Engineer: The target is a DUF3006 domain-containing protein from Oscillospiraceae, possibly just one domain of it, and the binder is a nanobody. How does the starting design sit?

Target: MEYYAIDRIEGNYAVCEKDGETMVNISRALLPEGAGEGGVLRRLADGSFALDREEEERRRKEALELTDGLFDE

Starting design: QVQLQESGGGLEQAGDSLRLSCAASGLSFSFHTVGWFRQAPGKEREFVAYIHWVGDRTYYTNSVKGRFTISRDNAKNTVYLQMNSLKPEDTAVYYCARGGVYSTSIGEEAFLYWGQGTQVTVSS

Analyst: Every structure and outcome here is computed, not measured. Numbering is sequential along each chain, not by antibody convention. The binder's CDR1 and CDR3 meet the target's strands around Asp7 and its Glu37–Gly38 stretch. CDR2 and part of CDR3 lie along the target's helix at Ala63–Thr67, reaching Phe71 beyond it.

Engineer: What do R98L and Y102F do in CDR3?

Analyst: The design is far less likely to bind, by the model. The swaps remove Arg98's salt bridge to target Asp7 and the hydroxyl of Tyr102, which hydrogen-bonds to the target's Gly38 backbone. No reliable pose emerges, and either loss could be responsible.

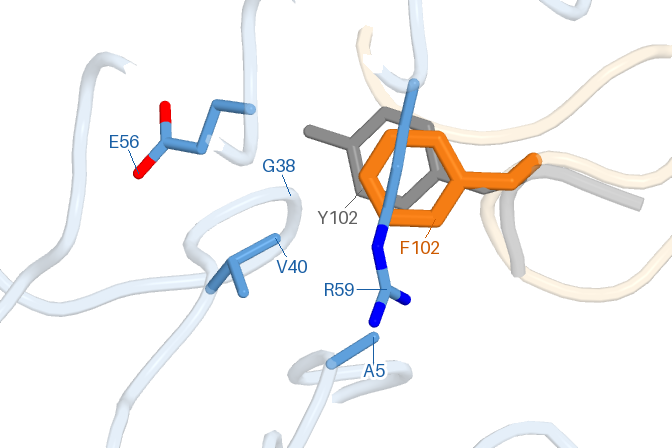
Y102F near target Gly38, Val40 and Arg59, with the old side chain gray, the new orange and target residues blue. Only one of the repeated predictions is pictured each time, with dashes for its possible hydrogen bonds; some don't hold up in repeat predictions, and the text doesn't count them.

Engineer: And G100Y with V101L, in the same loop?

Analyst: That ranks far lower. Tyr100 rests on target Glu17, but Leu101 loses valine's packing against target Ile6 and Asp7. The extra bulk may fit poorly against these strands.

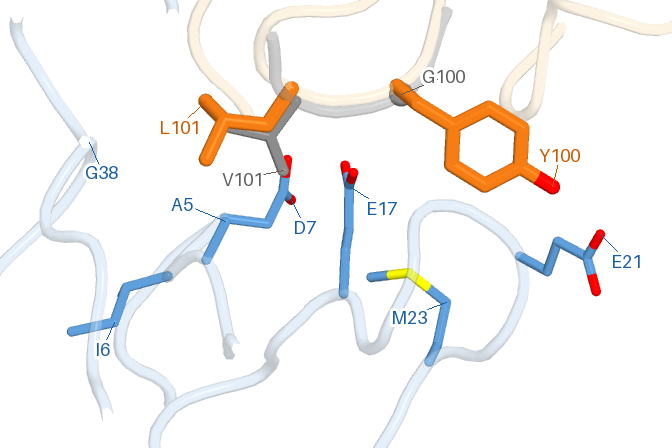
V101L and G100Y beside target Ala5, Ile6, Asp7 and Glu17.

Engineer: What about L27N in CDR1 and I106V in CDR3?

Analyst: The pair ranks higher and becomes the working design. Asn27 only grazes target Arg8, where leucine packs, and the shorter Val106 trades target Leu70 for Phe71. The binder's Gln1 and Ser28 gain backbone hydrogen bonds to target Glu10 and Glu37, suggesting a small reseating.

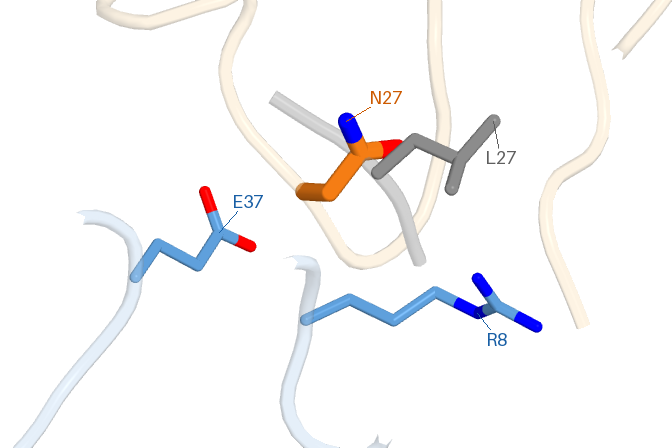
L27N near target Arg8 and Glu37, with the old binder laid onto the new pose.

Engineer: Next, Y50E in CDR2 with V106R?

Analyst: The ranking is about level, so neither is kept. Glu50 and Arg106 both lie against target Phe71, perhaps using the nonpolar stems of their side chains.

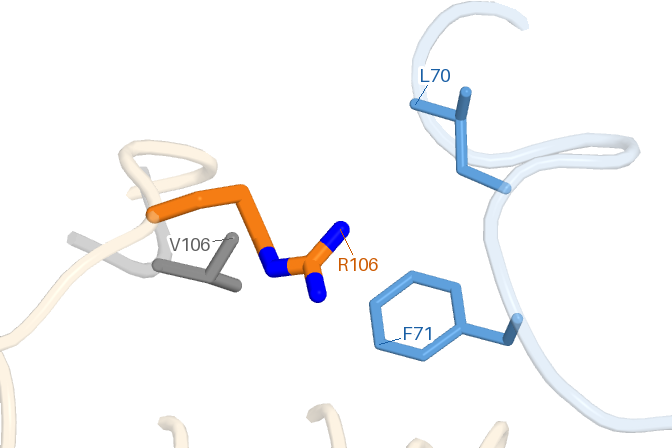
V106R beside target Leu70 and Phe71.

Engineer: How do H32N, Y50I, V101A and T104S fare, across all three loops?

Analyst: They are far inferior by the score. Asn32 loses histidine's hydrogen bond to target Asp7, and Ala101 gives up packing on target Ala5, Asp7 and Glu17. Ile50 remains marginal, and Ser104 stays on the helix. Weaker cover of the strands is a plausible cause.

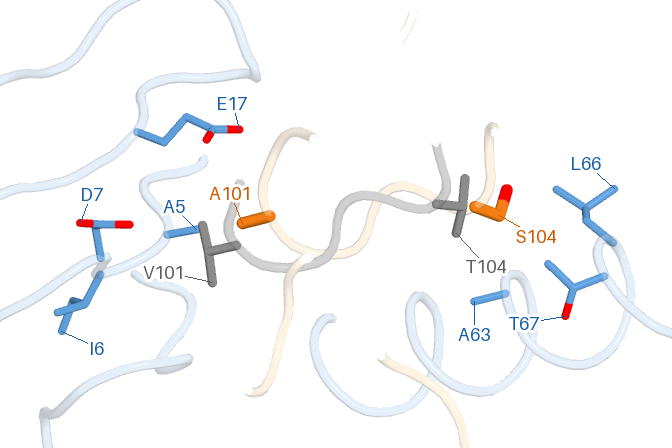
V101A and T104S with target Ala5, Asp7, Glu17, Ala63 and Thr67.

Engineer: What of H52I in CDR2 with V101P?

Analyst: That ranks lower. Ile52 still meets target Thr67 and Phe71, and Pro101 keeps valine's partners, so contacts don't explain it. Proline removes a backbone NH and restricts the loop, which might matter.

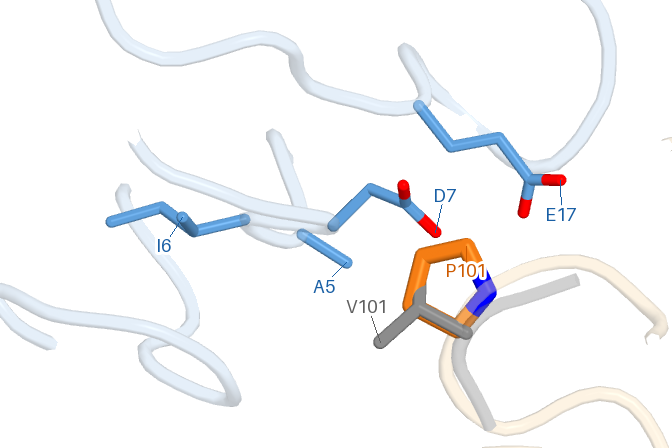
V101P against target Ala5, Asp7 and Glu17.

Engineer: And V101P with W53L, also in CDR2?

Analyst: This step ranks far lower. Tryptophan spans target Arg60 and Ala63, whereas leucine reaches only Ala63, and the binder's Val54 loses that alanine. Since both steps share the proline, the larger drop hints that the helix favors a broad ring.

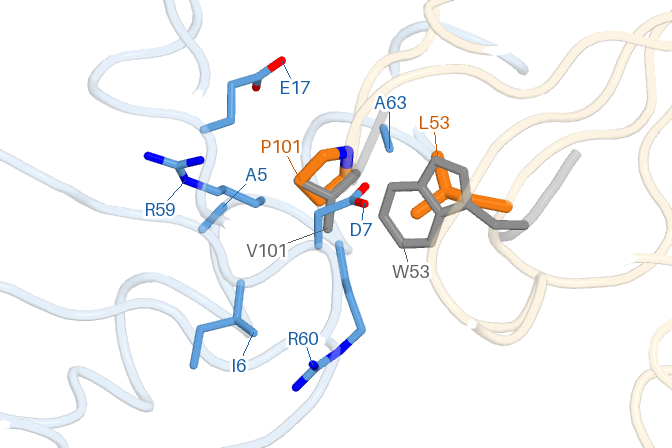
V101P and W53L with target Asp7, Glu17, Arg60 and Ala63.

Engineer: Suppose the swaps are F31S, Y59K, R98K and Y102E?

Analyst: By the model, binding is far less likely, and no dependable pose forms. Three rings disappear: Phe31 from target Glu37 and Gly38, Tyr59 from target Phe71, and Tyr102 from beside target Val40. Lysine keeps Arg98's charge but not its forked hydrogen-bonding tip. The blame can't be divided.

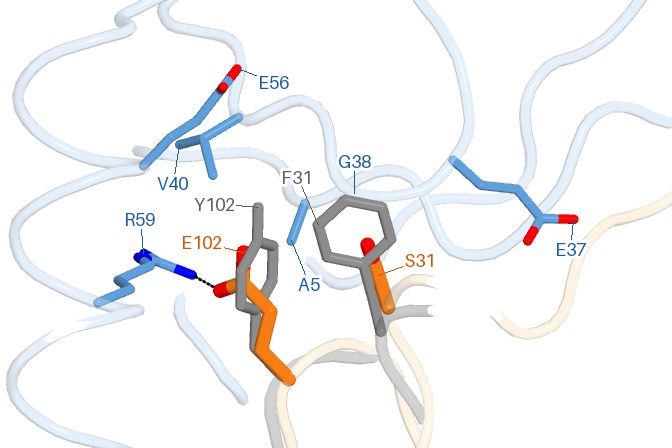
Y102E and F31S near target Glu37, Gly38, Val40 and Arg59.

Engineer: What about S30D in CDR1, with Y50S, H52I and G55E in CDR2?

Analyst: The set is superior by the score and becomes the working design. Glu55 packs on target Leu64, which glycine hardly reaches, Ile52 keeps target Phe71, and the binder's Lys65 meets target Asp72. Asp30 and Ser50 make no lasting contact. Added helix coverage may help, though no swap is isolated.

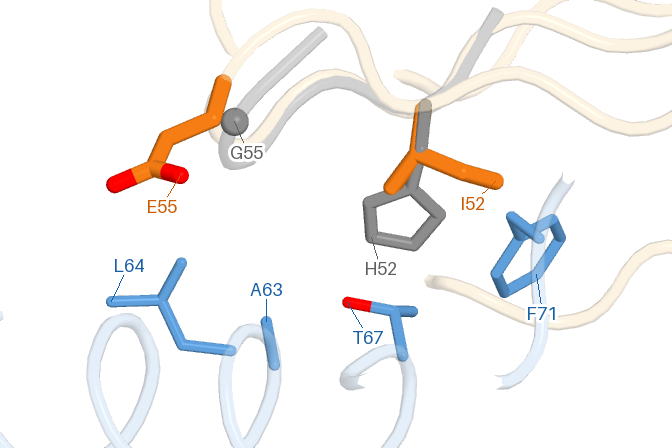
H52I and G55E with target Leu64, Thr67 and Phe71.

Engineer: Then F31I in CDR1 and R57P in CDR2?

Analyst: They rank far lower. Ile31 only brushes the target's Glu37 and Gly38, which phenylalanine covers. Pro57 touches the target but cannot donate arginine's hydrogen bonds to Thr67 and the Leu64 backbone. Two separate patches appear weakened.

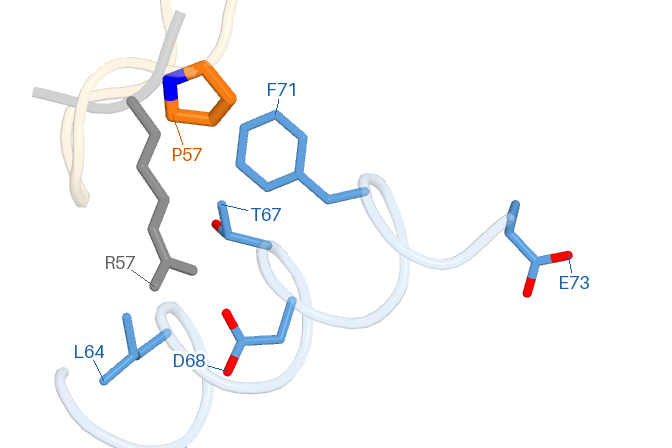
R57P near target Leu64, Thr67 and Phe71.

Engineer: How about Y102H and A110D in CDR3?

Analyst: The score is essentially unchanged, and the working design stays. His102 keeps the hydrogen bond to target Gly38 and adds one to Arg59, but loses packing on Ala5 and Val40, possibly an even trade. Asp110 has no steady partner.

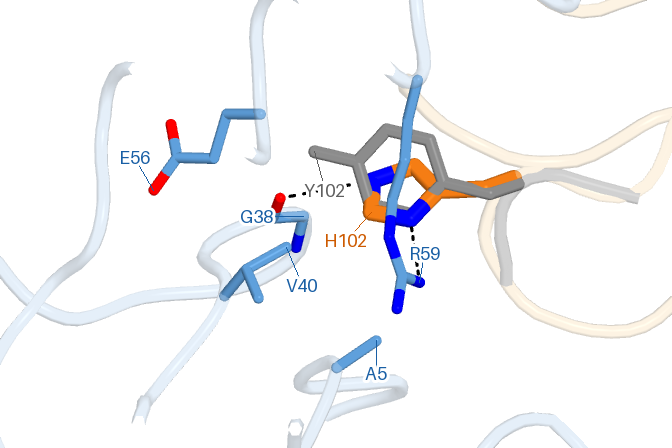
Y102H with target Gly38, Val40 and Arg59.

Engineer: And N27F with the CDR2 swaps I52A, R57S and Y59G?

Analyst: That is inferior by the score. Phe27 leaves target Arg8, while Ala52 and Gly59 largely uncover target Phe71. Ser57 still hydrogen-bonds to target Thr67 but misses the Leu64 backbone. The smaller side chains probably cover this surface too thinly.

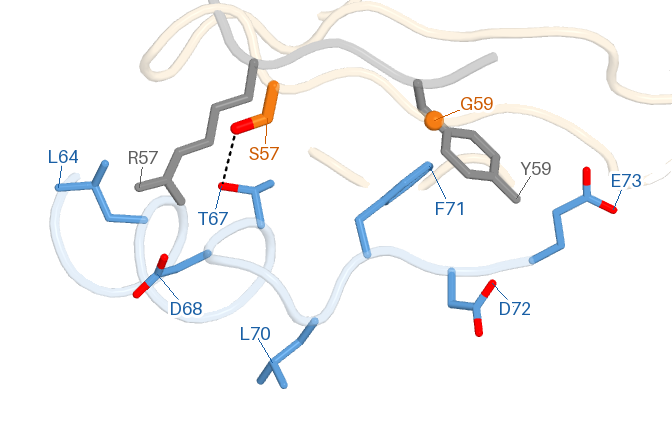
R57S and Y59G near target Leu64, Thr67 and Phe71.

Engineer: What follows from N27H, H32F, S50T and T104S?

Analyst: The design is less likely to bind, by the model. Phe32 packs on target Asp7 but cannot hydrogen-bond to it. Ser104, a methyl short of threonine, loosens from target Ala63 and Thr67. His27 only skims target Arg8, and Thr50 stays clear.

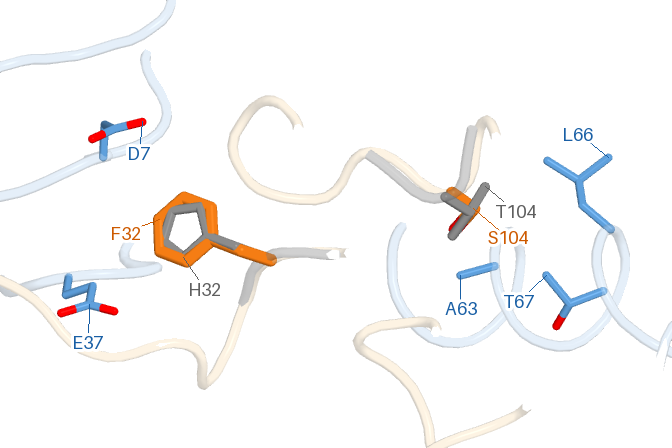
T104S and H32F with target Asp7, Glu37, Ala63 and Thr67.

Engineer: Now S28H and F31Y in CDR1, with I52V and Y59F in CDR2?

Analyst: They rank about the same and are dropped. His28 retains only the backbone bond to target Glu37, and Val52 shifts from target Phe71 to Thr67. Tyr31 and Phe59 preserve their predecessors' packing, suggesting the rings matter more than a hydroxyl.

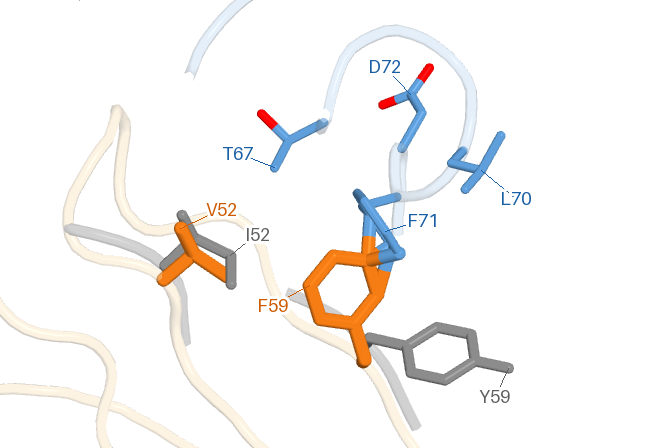
Y59F and I52V beside target Thr67 and Phe71.

Engineer: What does F31N do alongside V101P?

Analyst: The pair ranks lower. Small, polar Asn31 lets go of target Glu37 and Gly38, and Pro101 loses target Ile6. Either could contribute.

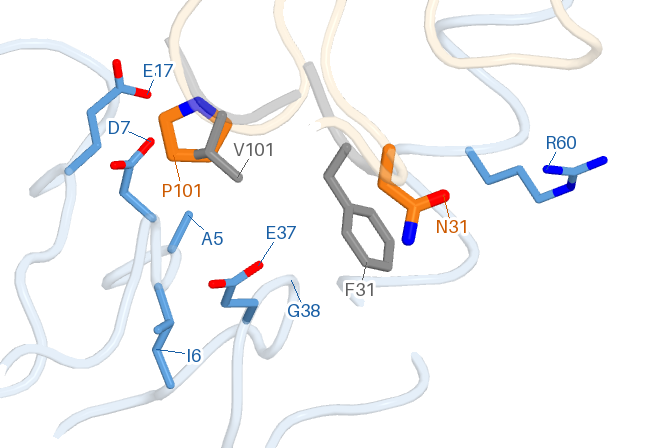
V101P and F31N with target Ile6, Asp7, Glu37 and Gly38.

Engineer: And T33P in CDR1 with T104V in CDR3?

Analyst: The ranking holds, so nothing carries forward. Pro33, like threonine, stays off the target. Val104 matches threonine's branched shape and its packing on target Ala63 and Thr67, so the hydroxyl seems dispensable.

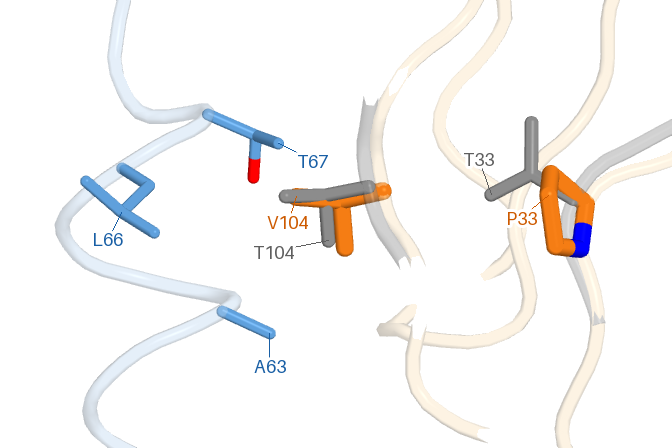
T104V and T33P, with target Ala63, Leu66 and Thr67.

Engineer: What if T33P comes with Y102H?

Analyst: Binding is about as likely, by the model, and neither is adopted. His102 again exchanges packing on target Ala5 and Val40 for a hydrogen bond to target Arg59.

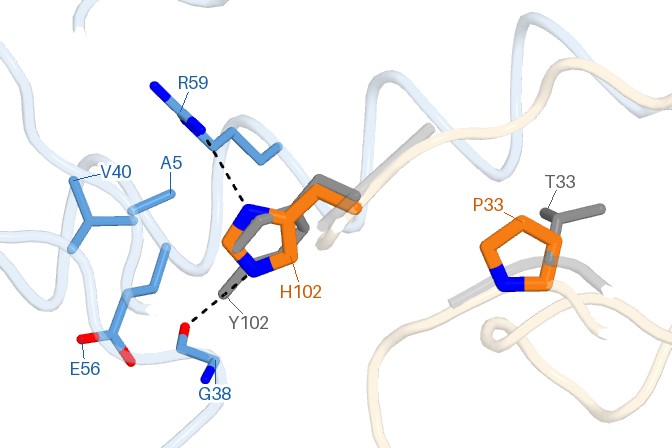
Y102H and T33P, with target Gly38, Val40 and Arg59.

Engineer: And T33P, Y102H and T104V together, plus G107K in CDR3?

Analyst: This ranks higher and becomes the working design. His102 bonds to target Gly38 and Arg59, while Val104 extends its packing to target Leu66. Pro33 and Lys107 have no stable contacts. The earlier pairs are neutral, so the gain may come from the combination or indirectly from lysine.

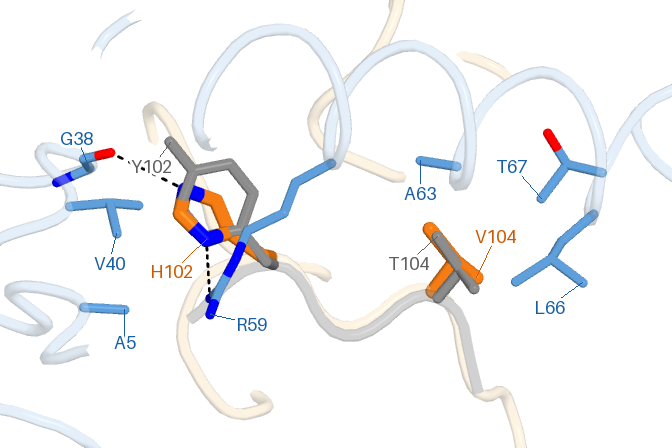
Y102H and T104V with target Gly38, Arg59, Ala63, Leu66 and Thr67.

Engineer: What about F31N, V54I, G100P and H102Y, spread over the three loops?

Analyst: They are inferior by the score and are discarded. Asn31 scarcely reaches target Glu37 and Gly38. Ile54 loses target Arg60, as does the binder's Glu55, whose salt bridge breaks. Tyr102 regains target Val40 but drops the Arg59 hydrogen bond, and Pro100 remains peripheral. The losses plausibly add up.

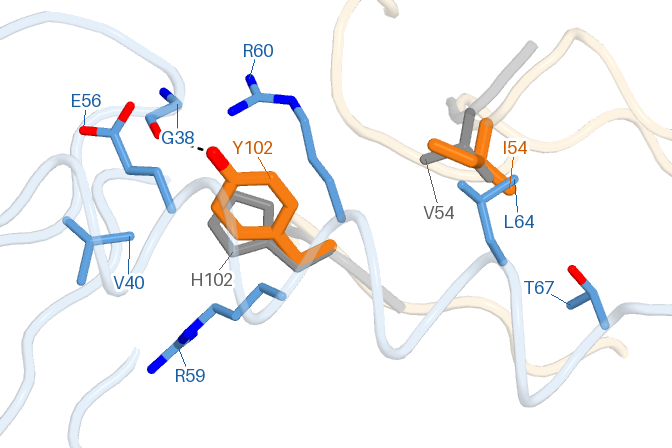
H102Y and V54I with target Gly38, Val40, Arg59, Arg60 and Leu64.

Engineer: Which design is best overall?

Analyst: It carries L27N, S30D, T33P, Y50S, H52I, G55E, Y102H, T104V, I106V and G107K. It ranks far higher than the start, with a confidently predicted interface.

Its sequence: QVQLQESGGGLEQAGDSLRLSCAASGNSFDFHPVGWFRQAPGKEREFVASIIWVEDRTYYTNSVKGRFTISRDNAKNTVYLQMNSLKPEDTAVYYCARGGVHSVSVKEEAFLYWGQGTQVTVSS

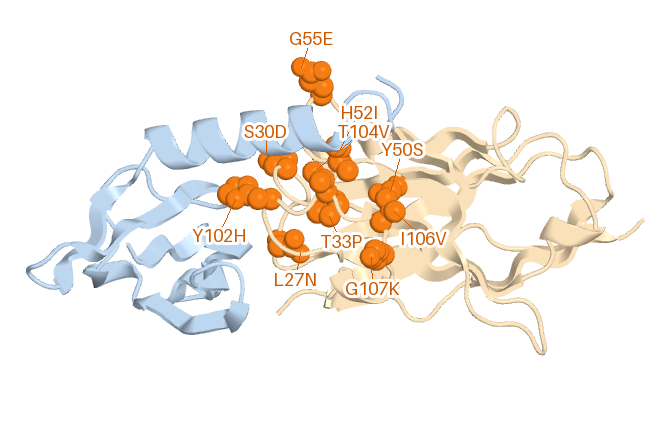
The final complex, with the target pale blue, the binder pale orange and changed side chains as orange spheres.

Engineer: So what does this target want from a binder?

Analyst: The swaps come in groups, so preferences at single positions are inferences. At the target's Asp7, the predictions favor binder Arg98 for a salt bridge, His32 for hydrogen bonding and Val101 for compact packing. Around the target's Gly38, they favor an aromatic ring at binder position 31 and a hydrogen-bonding ring, histidine or tyrosine, at 102.

Along the target's helix, they favor broad Trp53, valine or threonine at 104, Glu55 opposite target Arg60, and Arg57 bonding to target Thr67 and the Leu64 backbone. The target's Phe71 suits a ring at binder position 59, with Ile52 and Val106 alongside.

The predictions argue against removing those rings, giving up the polar contacts to target Asp7, putting proline at binder position 57, or replacing Val101 with leucine, alanine or proline.